The target is a STAS/SEC14 domain-containing protein from Sphingomonas.

Target sequence: MYSITTEPARKLVRLKLMGMLSREQVAALYHEEHLAIRAMHCRPGDHLCIVDLTECPLQLQDVANAFQLGIKSDAKAKRLAMFTGQALGRMQARRIARERDEVMIFERREEAEAWLFADEARSAA

Starting nanobody, numbered sequentially along the chain: QVQLVESGGGSVQAGGSLRLSCAASGNTRRIKAYGWFRQAPGKEREGVAALLVWNGKTYYADSVKGRFTVSLDNAKNTVYLQMNSLKPEDTALYYCAAARGAATPGLLDPEEYDYWGQGTQVTVSA

Computed backbone of the complex, before any changes:
């Protein structure tokens, strides 16, 4: 299962992955993400993305392969943060996202958000 | 691509100090973390120190904490490892590494690094 929400004022996409996904759910996720990014009228490299993996166990290899395939055609984010307290989950996420330079993976949500919104913190000073 | 060249290795007596340098060249703007690793003969490569570029946060192996300091000069794209209070157990080939993506924790894991230098030898005699 997954959920997608947006905060257009921040050009932000929020993803949460929960439980074991199917290949079909991964394809649907990428399609919905694409539509959400277009609805925010973002140019390539404009949007931010945060992925909550805290309820996402290790996925089977065919699902991991589906994520890697989707990444090749996906729009580049300005920054993409993922987080989970599960070490094996972070290892799988890093392997899937290794070819994406704009990705960082964190243990905790507050670390992910600090990096993701660093520009906002700078402009407030 | 990114190239890393280490320098500053050498021989020193126990209790001494050395400063290693790592000059990074190429597409360094994509680098998220730098790390120092070491490998003694017959042992696995181990993480020594790491630096996260975006906030300057540093990480150290327990065996070197308080003795070694990692730093980055962004203007020169040069990473340093200041090694104080050296012990014979610190004798190893030291490698600089750079990562395009980063996972925290995990910056002392060599599998997280994409680019590697050729290494510089550090020898600490009793």
């Amino acid at each position: 299962m997954y959920s997608i929400t947006t905060e257009p004022a921040r050009k932000l996409v929020r993803l949460k992955l929960m439980g074991m996904l199917s290949r079909e759910q991964v394809a649907a996720l990428y399609h919905e993400e694409h539509l959400a990014i277009r609805a925010m009228h973002c140019r390539p490299g404009d949007h931010l993305c945060i992925v909550d993996l805290t309820e996402c166990p290790l996925q089977l290899q065919d699902v991991a392969n589906a994520f890697q395939l989707g990444i090749k055609s996906d729009a580049k984010a300005k920054r993409l943060a993922m987080f989970t307290g599960q070490a094996l989950g972070r290892m799988q996420a890093r392997r899937i996202a290794r070819e994406r330079d704009e990705v960082m993976i964190f243990e905790r949500r507050e670390e992910a958000e600090a990096w993701l919104f660093a520009d906002e913190a700078r402009s407030a000073a | 691509q990114v190239q890393l060249v280490e320098s500053g290795g050498g021989s020193v007596q126990a209790g001494g100090s050395l400063r290693l340098s790592c000059a990074a060249s190429g597409n360094t703007r994509r680098i998220k973390a730098y790390g120092w690793f070491r490998q003694a003969p017959g042992k696995e490569r181990e993480g020594v120190a790491a630096l996260l570029v975006w906030n300057g946060k540093t990480y150290y192996a327990d065996s070197v904490k308080g003795r070694f300091t990692v730093s980055l000069d962004n203007a020169k794209n040069t990473v340093y490892l200041q090694m104080n209070s050296l012990k014979p157990e610190d004798t190893a080939l030291y490698y600089c590494a750079a990562a395009r993506g980063a996972a925290t924790p995990g910056l002392l894991d060599p599998e997280e690094y994409d680019y590697w230098g050729q290494g510089t030898q550090v020898t600490v005699s009793a």

All the structures and binding effects described here come from computation rather than measurement.

What happens when the binder's CDR3 takes A99V, G101R and G106S together? This candidate is predicted to bind far better, and it becomes the incumbent. G101 offered a backbone hydrogen bond to target R94, whereas R101 lies against target R98 despite their like charges. Neither V99 nor S106 holds a steady contact. The pose shifts: binder residues 102 to 104 give up contacts with target I105, and A102 engages target R94, A97 and R98. The benefit may come from this reseating, but no single mutation can be credited.

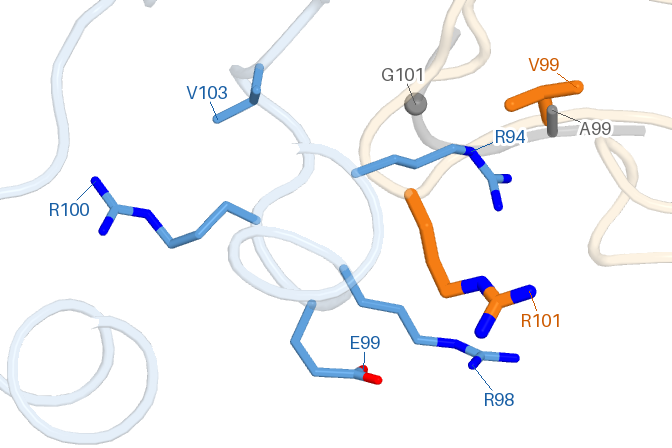
G101R and A99V near target R94, R98, E99, R100 and V103, with old side chains gray, new ones orange and target residues blue. The close-ups each come from a single predicted structure, whose polar contacts are dashed; the text counts only contacts that most of the models share.

How does the binder respond to R100Q, next door in CDR3? The mutation is predicted to boost binding and is carried forward. The arginine formed a salt bridge with target D101, which the glutamine only grazes, and binder A102 and E112 lose backbone hydrogen bonds to target R94. These losses do not explain the improvement.

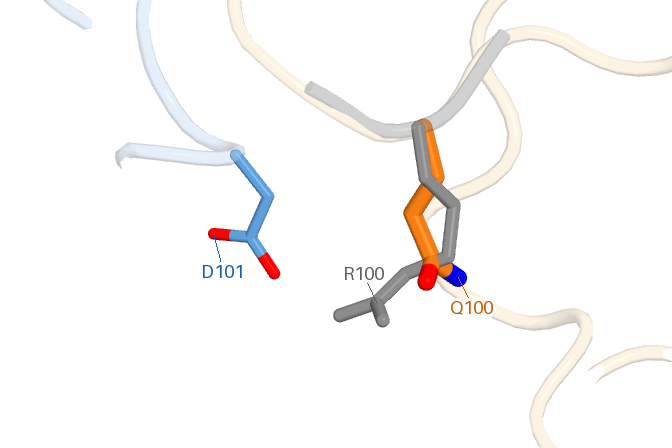
R100Q beside target D101.

What if CDR3 receives R101D, A102W and A103L? The combination is computed to be highly unfavorable. In the incumbent, R101 forms a salt bridge with target E99, A102 nestles against target A97, R98 and V103, and the backbone of A103 pairs with target I105. The candidate cannot be placed reliably. Reversing a charge and crowding a close fit are both plausible causes.

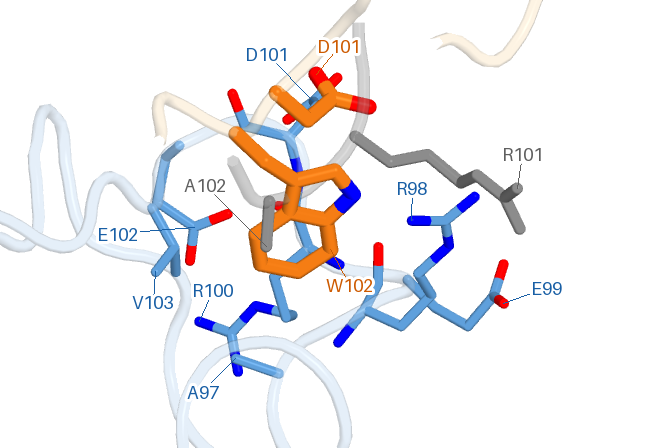
A102W and R101D laid onto the incumbent's pose, beside target residues A97 to V103.

What does R101N do on its own? It is predicted to diminish binding sharply. Asparagine still rests on target R98 and removes the meeting of positive charges, but it cannot form the salt bridge with target E99. That suggests arginine's reach and charge are worth more at this target loop than the repulsion costs.

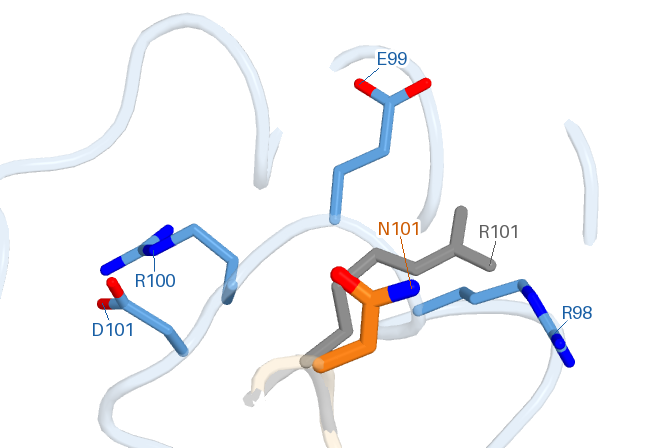
R101N beside target R98, E99, R100 and D101.

And if R101S is paired with R30K in CDR1? This candidate is predicted to bind worse. K30 preserves the salt bridge to target D101. S101 touches target R98 and hydrogen bonds to R94, but the bridge to E99 goes, as do the backbone bonds from binder A102 to target R98 and R100. New contacts with target M104 apparently do not compensate.

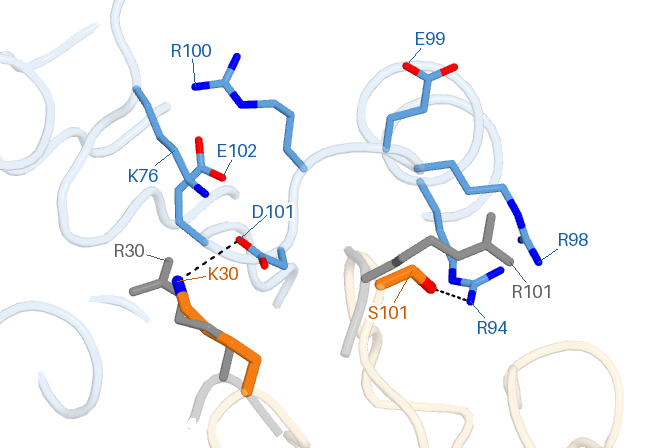
R101S and R30K with target K76, R94 and the loop from R98 to E102.

Over in CDR2, what is the effect of L52N? Binding is predicted to be far worse. The leucine only brushes M104 on the target's strand, and asparagine makes no lasting contact. A polar amide may be poorly suited beside methionine, or may disturb CDR2. Still, binder A102 and A103 gain interactions, so the contacts hardly account for so large a drop.

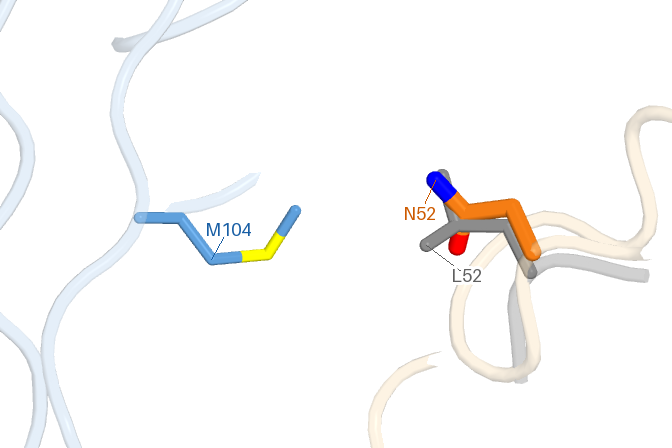
L52N beside target M104.

What follows from R101G, which restores the starting residue? The reversal is computed to be unfavorable. Glycine only skims the target, the salt bridge to target E99 disappears, and binder A102 stops leaning on target R98. This single mutation supports a role for the arginine side chain, though it is unclear why glycine costs less than asparagine.

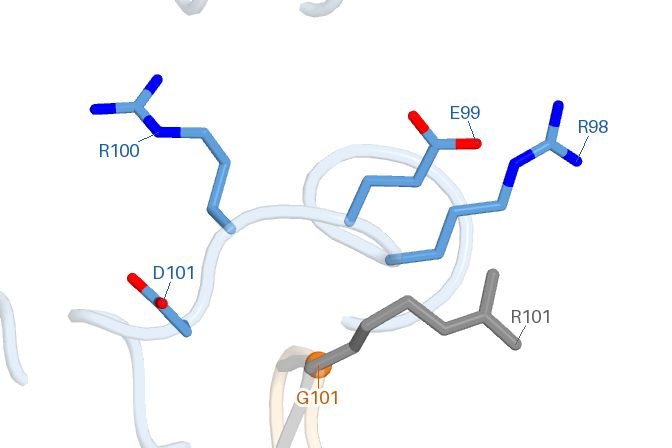
R101G beside target R98, E99, R100 and D101.

How does V53L in CDR2 fare alongside Q100R and R101F? Together they are predicted to diminish binding greatly. L53, like the valine, has no stable contact, and the restored binder R100 merely grazes target D101. F101 spreads over target R94, A97, R98, V103 and I105, but lacks the bridge to E99. The pose moves, and binder A102 loses its hold on target A97 and R98, perhaps displaced by the ring.

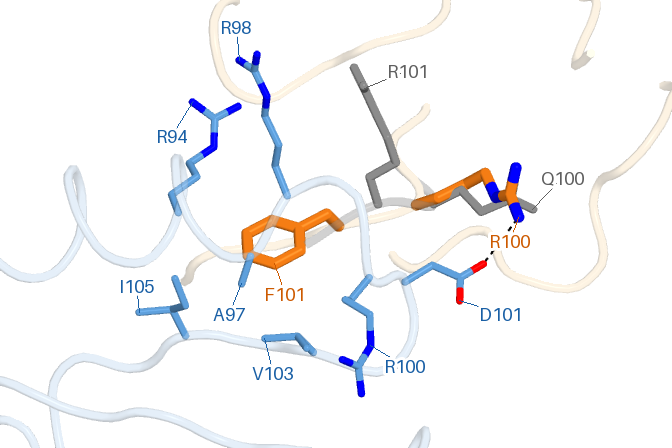
R101F and Q100R among target R94, A97, R98, D101, V103 and I105.

Suppose CDR1 takes R30K and K32Y while CDR3 takes E111D: what then? The candidate is predicted to bind far worse. In the incumbent, R30 and K32 both grip target D101, K32 also lies on target M104, and binder E111 makes a backbone hydrogen bond to target R94. No dependable pose emerges afterward. Since K30 kept its salt bridge earlier, the bulky tyrosine is a natural suspect, but it is not tested alone.

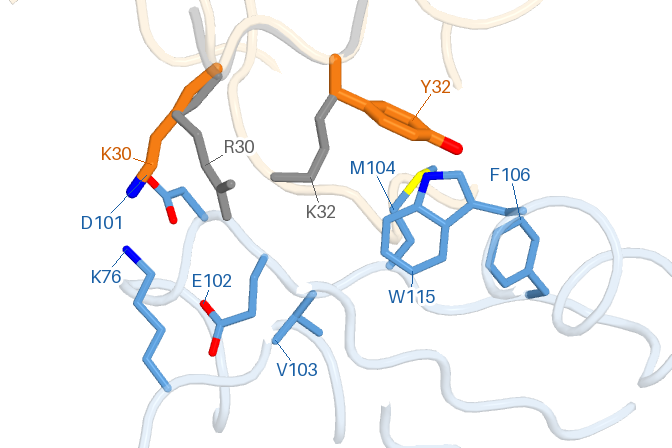
R30K and K32Y laid onto the incumbent's pose, near target K76, D101, E102, M104 and W115.

What about the hydrophobic pair L52I and A103V? They are computed to be strongly unfavorable. I52 touches target M104 as lightly as leucine did, while V103 keeps the backbone bond to target I105 and adds packing against M104. Binder K57 even gains a salt bridge with target E111. The contacts leave this result unexplained, although both new side chains branch close to the backbone and might strain it.

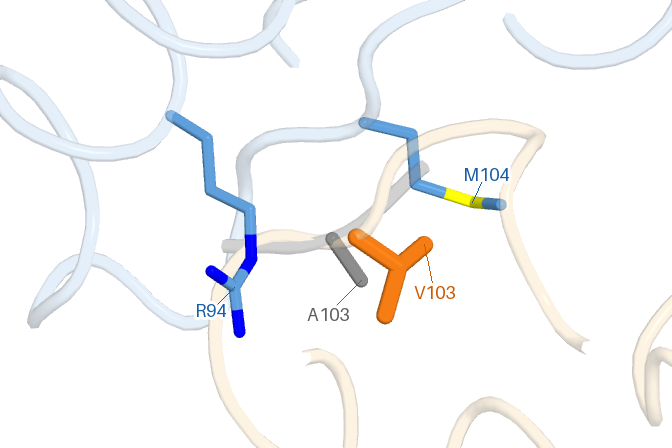
A103V near target R94 and M104.

What comes of neutralizing a CDR3 acid with E111Q? Predicted binding is essentially unchanged, and the incumbent stays. Glutamine makes the same backbone hydrogen bond to target R94 as glutamate, which suggests that the side chain's charge matters little here.

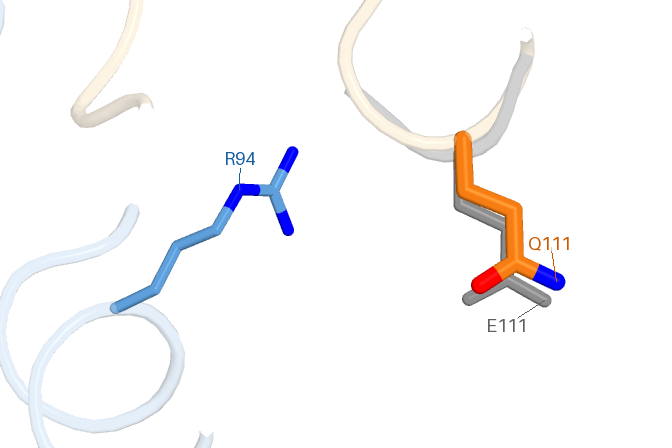
The binder's E111Q beside target R94.

How do tyrosines serve in CDR2 and CDR3, as W54Y, R101Y and A102Y? Much worse binding is predicted. The incumbent's W54 covers A114, W115 and A118 on a target helix, while R101 and A102 hold the loop around target R98. The candidate has no trustworthy placement. It plausibly disturbs both patches, shrinking the ring at one while removing a charge and adding bulk at the other.

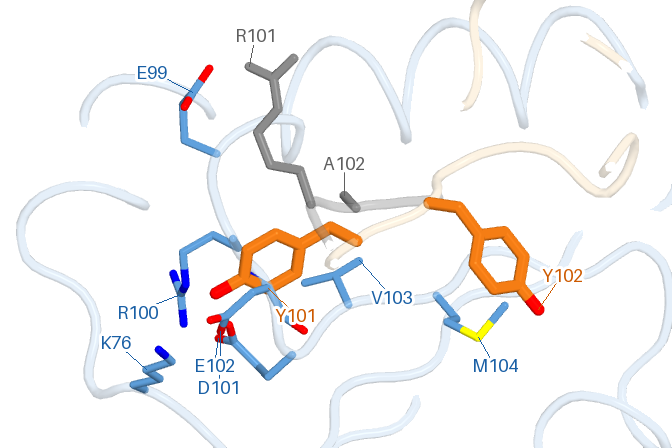
R101Y and A102Y laid onto the incumbent's pose, near target K76 and residues E99 to M104.

What happens with one mutation in each CDR: R30S, L52R and Y113N? This set is predicted to diminish binding substantially. Serine gives up the salt bridge to target D101, R52 loses the light touch on target M104, and position 113 has no steady contact either way. Binder W54 also slips from target A118, and contacts with target R94 thin out. The lost bridge probably contributes, but its share cannot be separated.

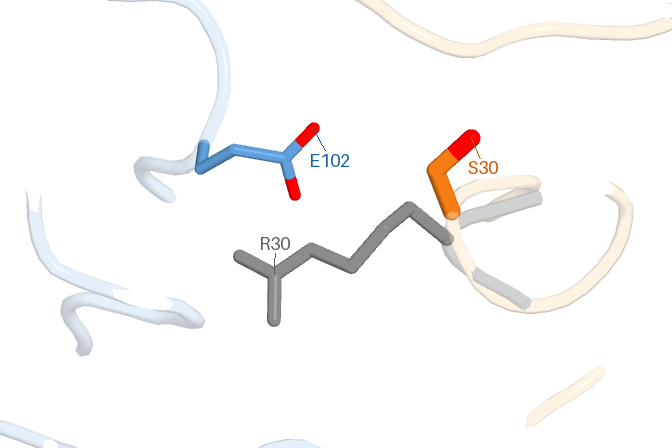
R30S near target E102, with the old binder laid onto the new pose.

Where do P105T and E111D, both in CDR3, leave the design? The candidate is predicted to bind better and becomes the incumbent. Threonine rests against target F106 as proline did, while D111 loses the backbone bond to target R94 and only brushes it. Elsewhere, binder A102 gains a backbone hydrogen bond to target R94, T104 packs against that arginine, and A103 adds backbone pairing with target V103. Removing proline's rigid ring may let CDR3 settle along the strand, though either mutation could be responsible.

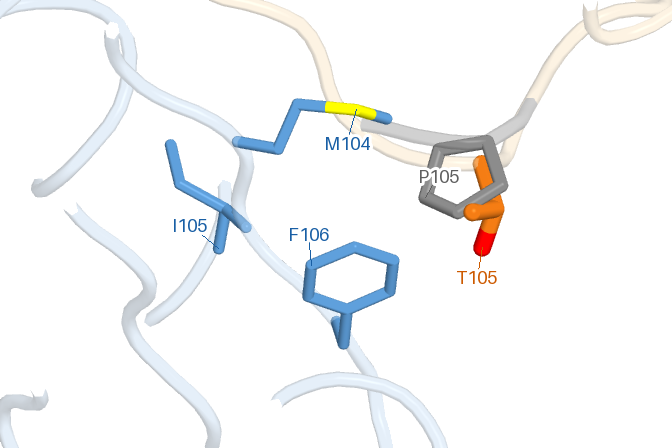
P105T beside target M104, I105 and F106.

What do R101S, A103V and D114N do to this CDR3? They are computed to be very unfavorable. S101 loses the salt bridge to target E99, and N114 loses the one that D114 made with target R94. Binder V103 gains packing on target M104 and stays paired with I105, but lets go of the backbone of target V103. The added hydrophobic contact seems a poor exchange for these polar ones.

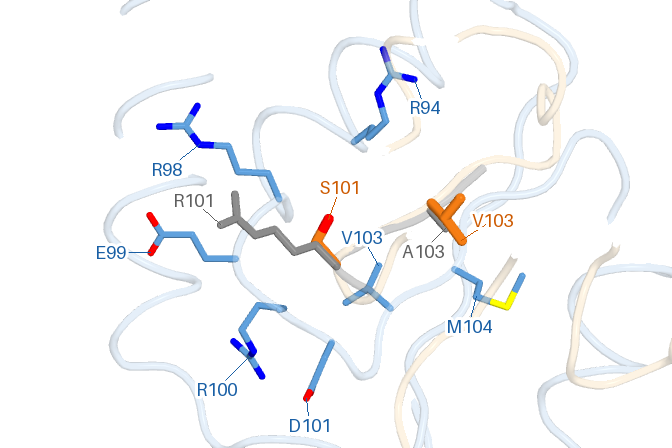
R101S and A103V with target R94, R98, E99, V103 and M104.

How does the binder take R30Y, T105I and D114E? It is predicted to bind worse. I105 still lies on target F106, but Y30 loses the salt bridge to target D101, and E114 loses the one to target R94 despite keeping its charge. The unchanged binder R101 also parts from target R98 and E99. Charge pairing here may depend on side-chain length as well as sign.

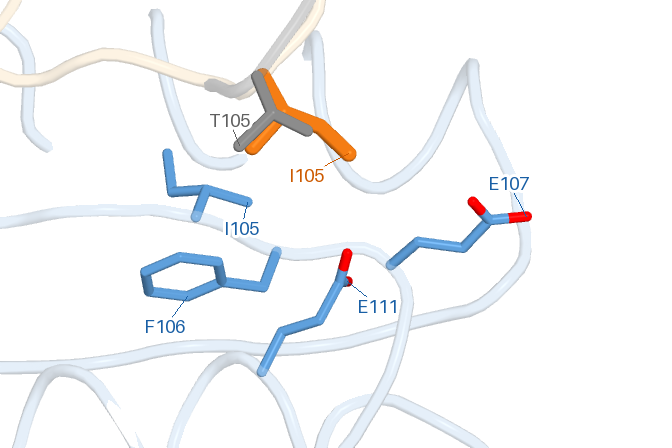
The binder's T105I near target I105, F106, E107 and E111.

What results from K32M in CDR1 with A103T and D111V in CDR3? The mutations are predicted to diminish binding severely. M32 packs against target E102, M104 and W115, but cannot donate lysine's hydrogen bond to the backbone of target D101. T103 trades backbone pairing with the strand for packing on target R90 and I105, while position 111 remains marginal. The pose shifts and binder R101 loses its bridge to target E99, so new packing again appears unable to replace polar anchors.

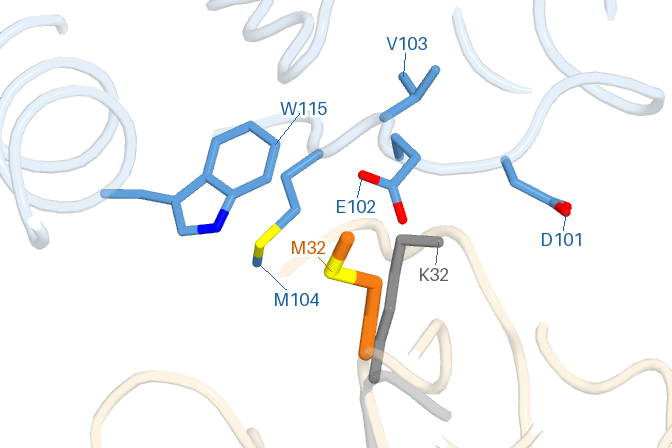
K32M among target D101, E102, V103, M104 and W115.

The best design overall is the one reached with P105T and E111D, which also carries A99V, R100Q, G101R and G106S. It is predicted to bind far better than the starting nanobody, and its interface is modelled with confidence.

Final sequence: QVQLVESGGGSVQAGGSLRLSCAASGNTRRIKAYGWFRQAPGKEREGVAALLVWNGKTYYADSVKGRFTVSLDNAKNTVYLQMNSLKPEDTALYYCAAVQRAATTSLLDPDEYDYWGQGTQVTVSA

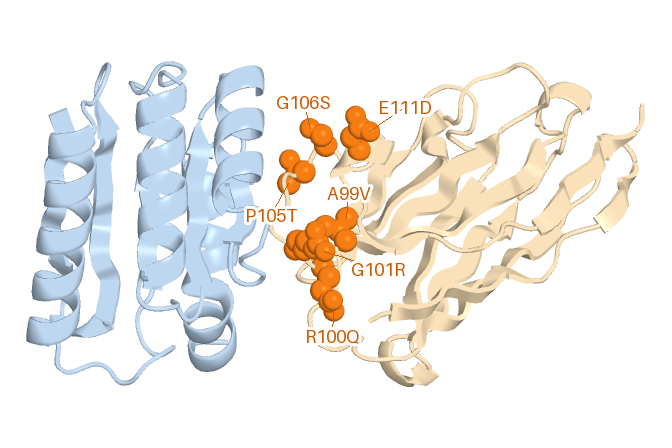
The final complex, with the target pale blue, the binder pale orange and side chains that differ from the start as orange spheres.

So what does this target want from a binder? The predictions favor a CDR3 that lies closely along the target's loop and strand from R98 to F106. Binder position 101 does best as arginine, long enough to rest on target R98 and charged to pair with E99. Small alanines at 102 and 103 appear to let the backbones bond to each other, while threonines at 104 and 105 pack against target R94, I105 and F106. The binder's acidic E112 and D114 hold target R94, whereas charge at binder 111 seems dispensable and glutamine is preferred to arginine at 100.

Outside CDR3, the predictions favor basic residues at binder 30 and 32 facing target D101, leucine at 52 beside target M104, and tryptophan at 54 on the helix around target W115. They argue against replacing R101 or L52 and, on evidence from combined mutations only, against enlarging A102 or A103 or trading polar anchors for extra hydrophobic contact.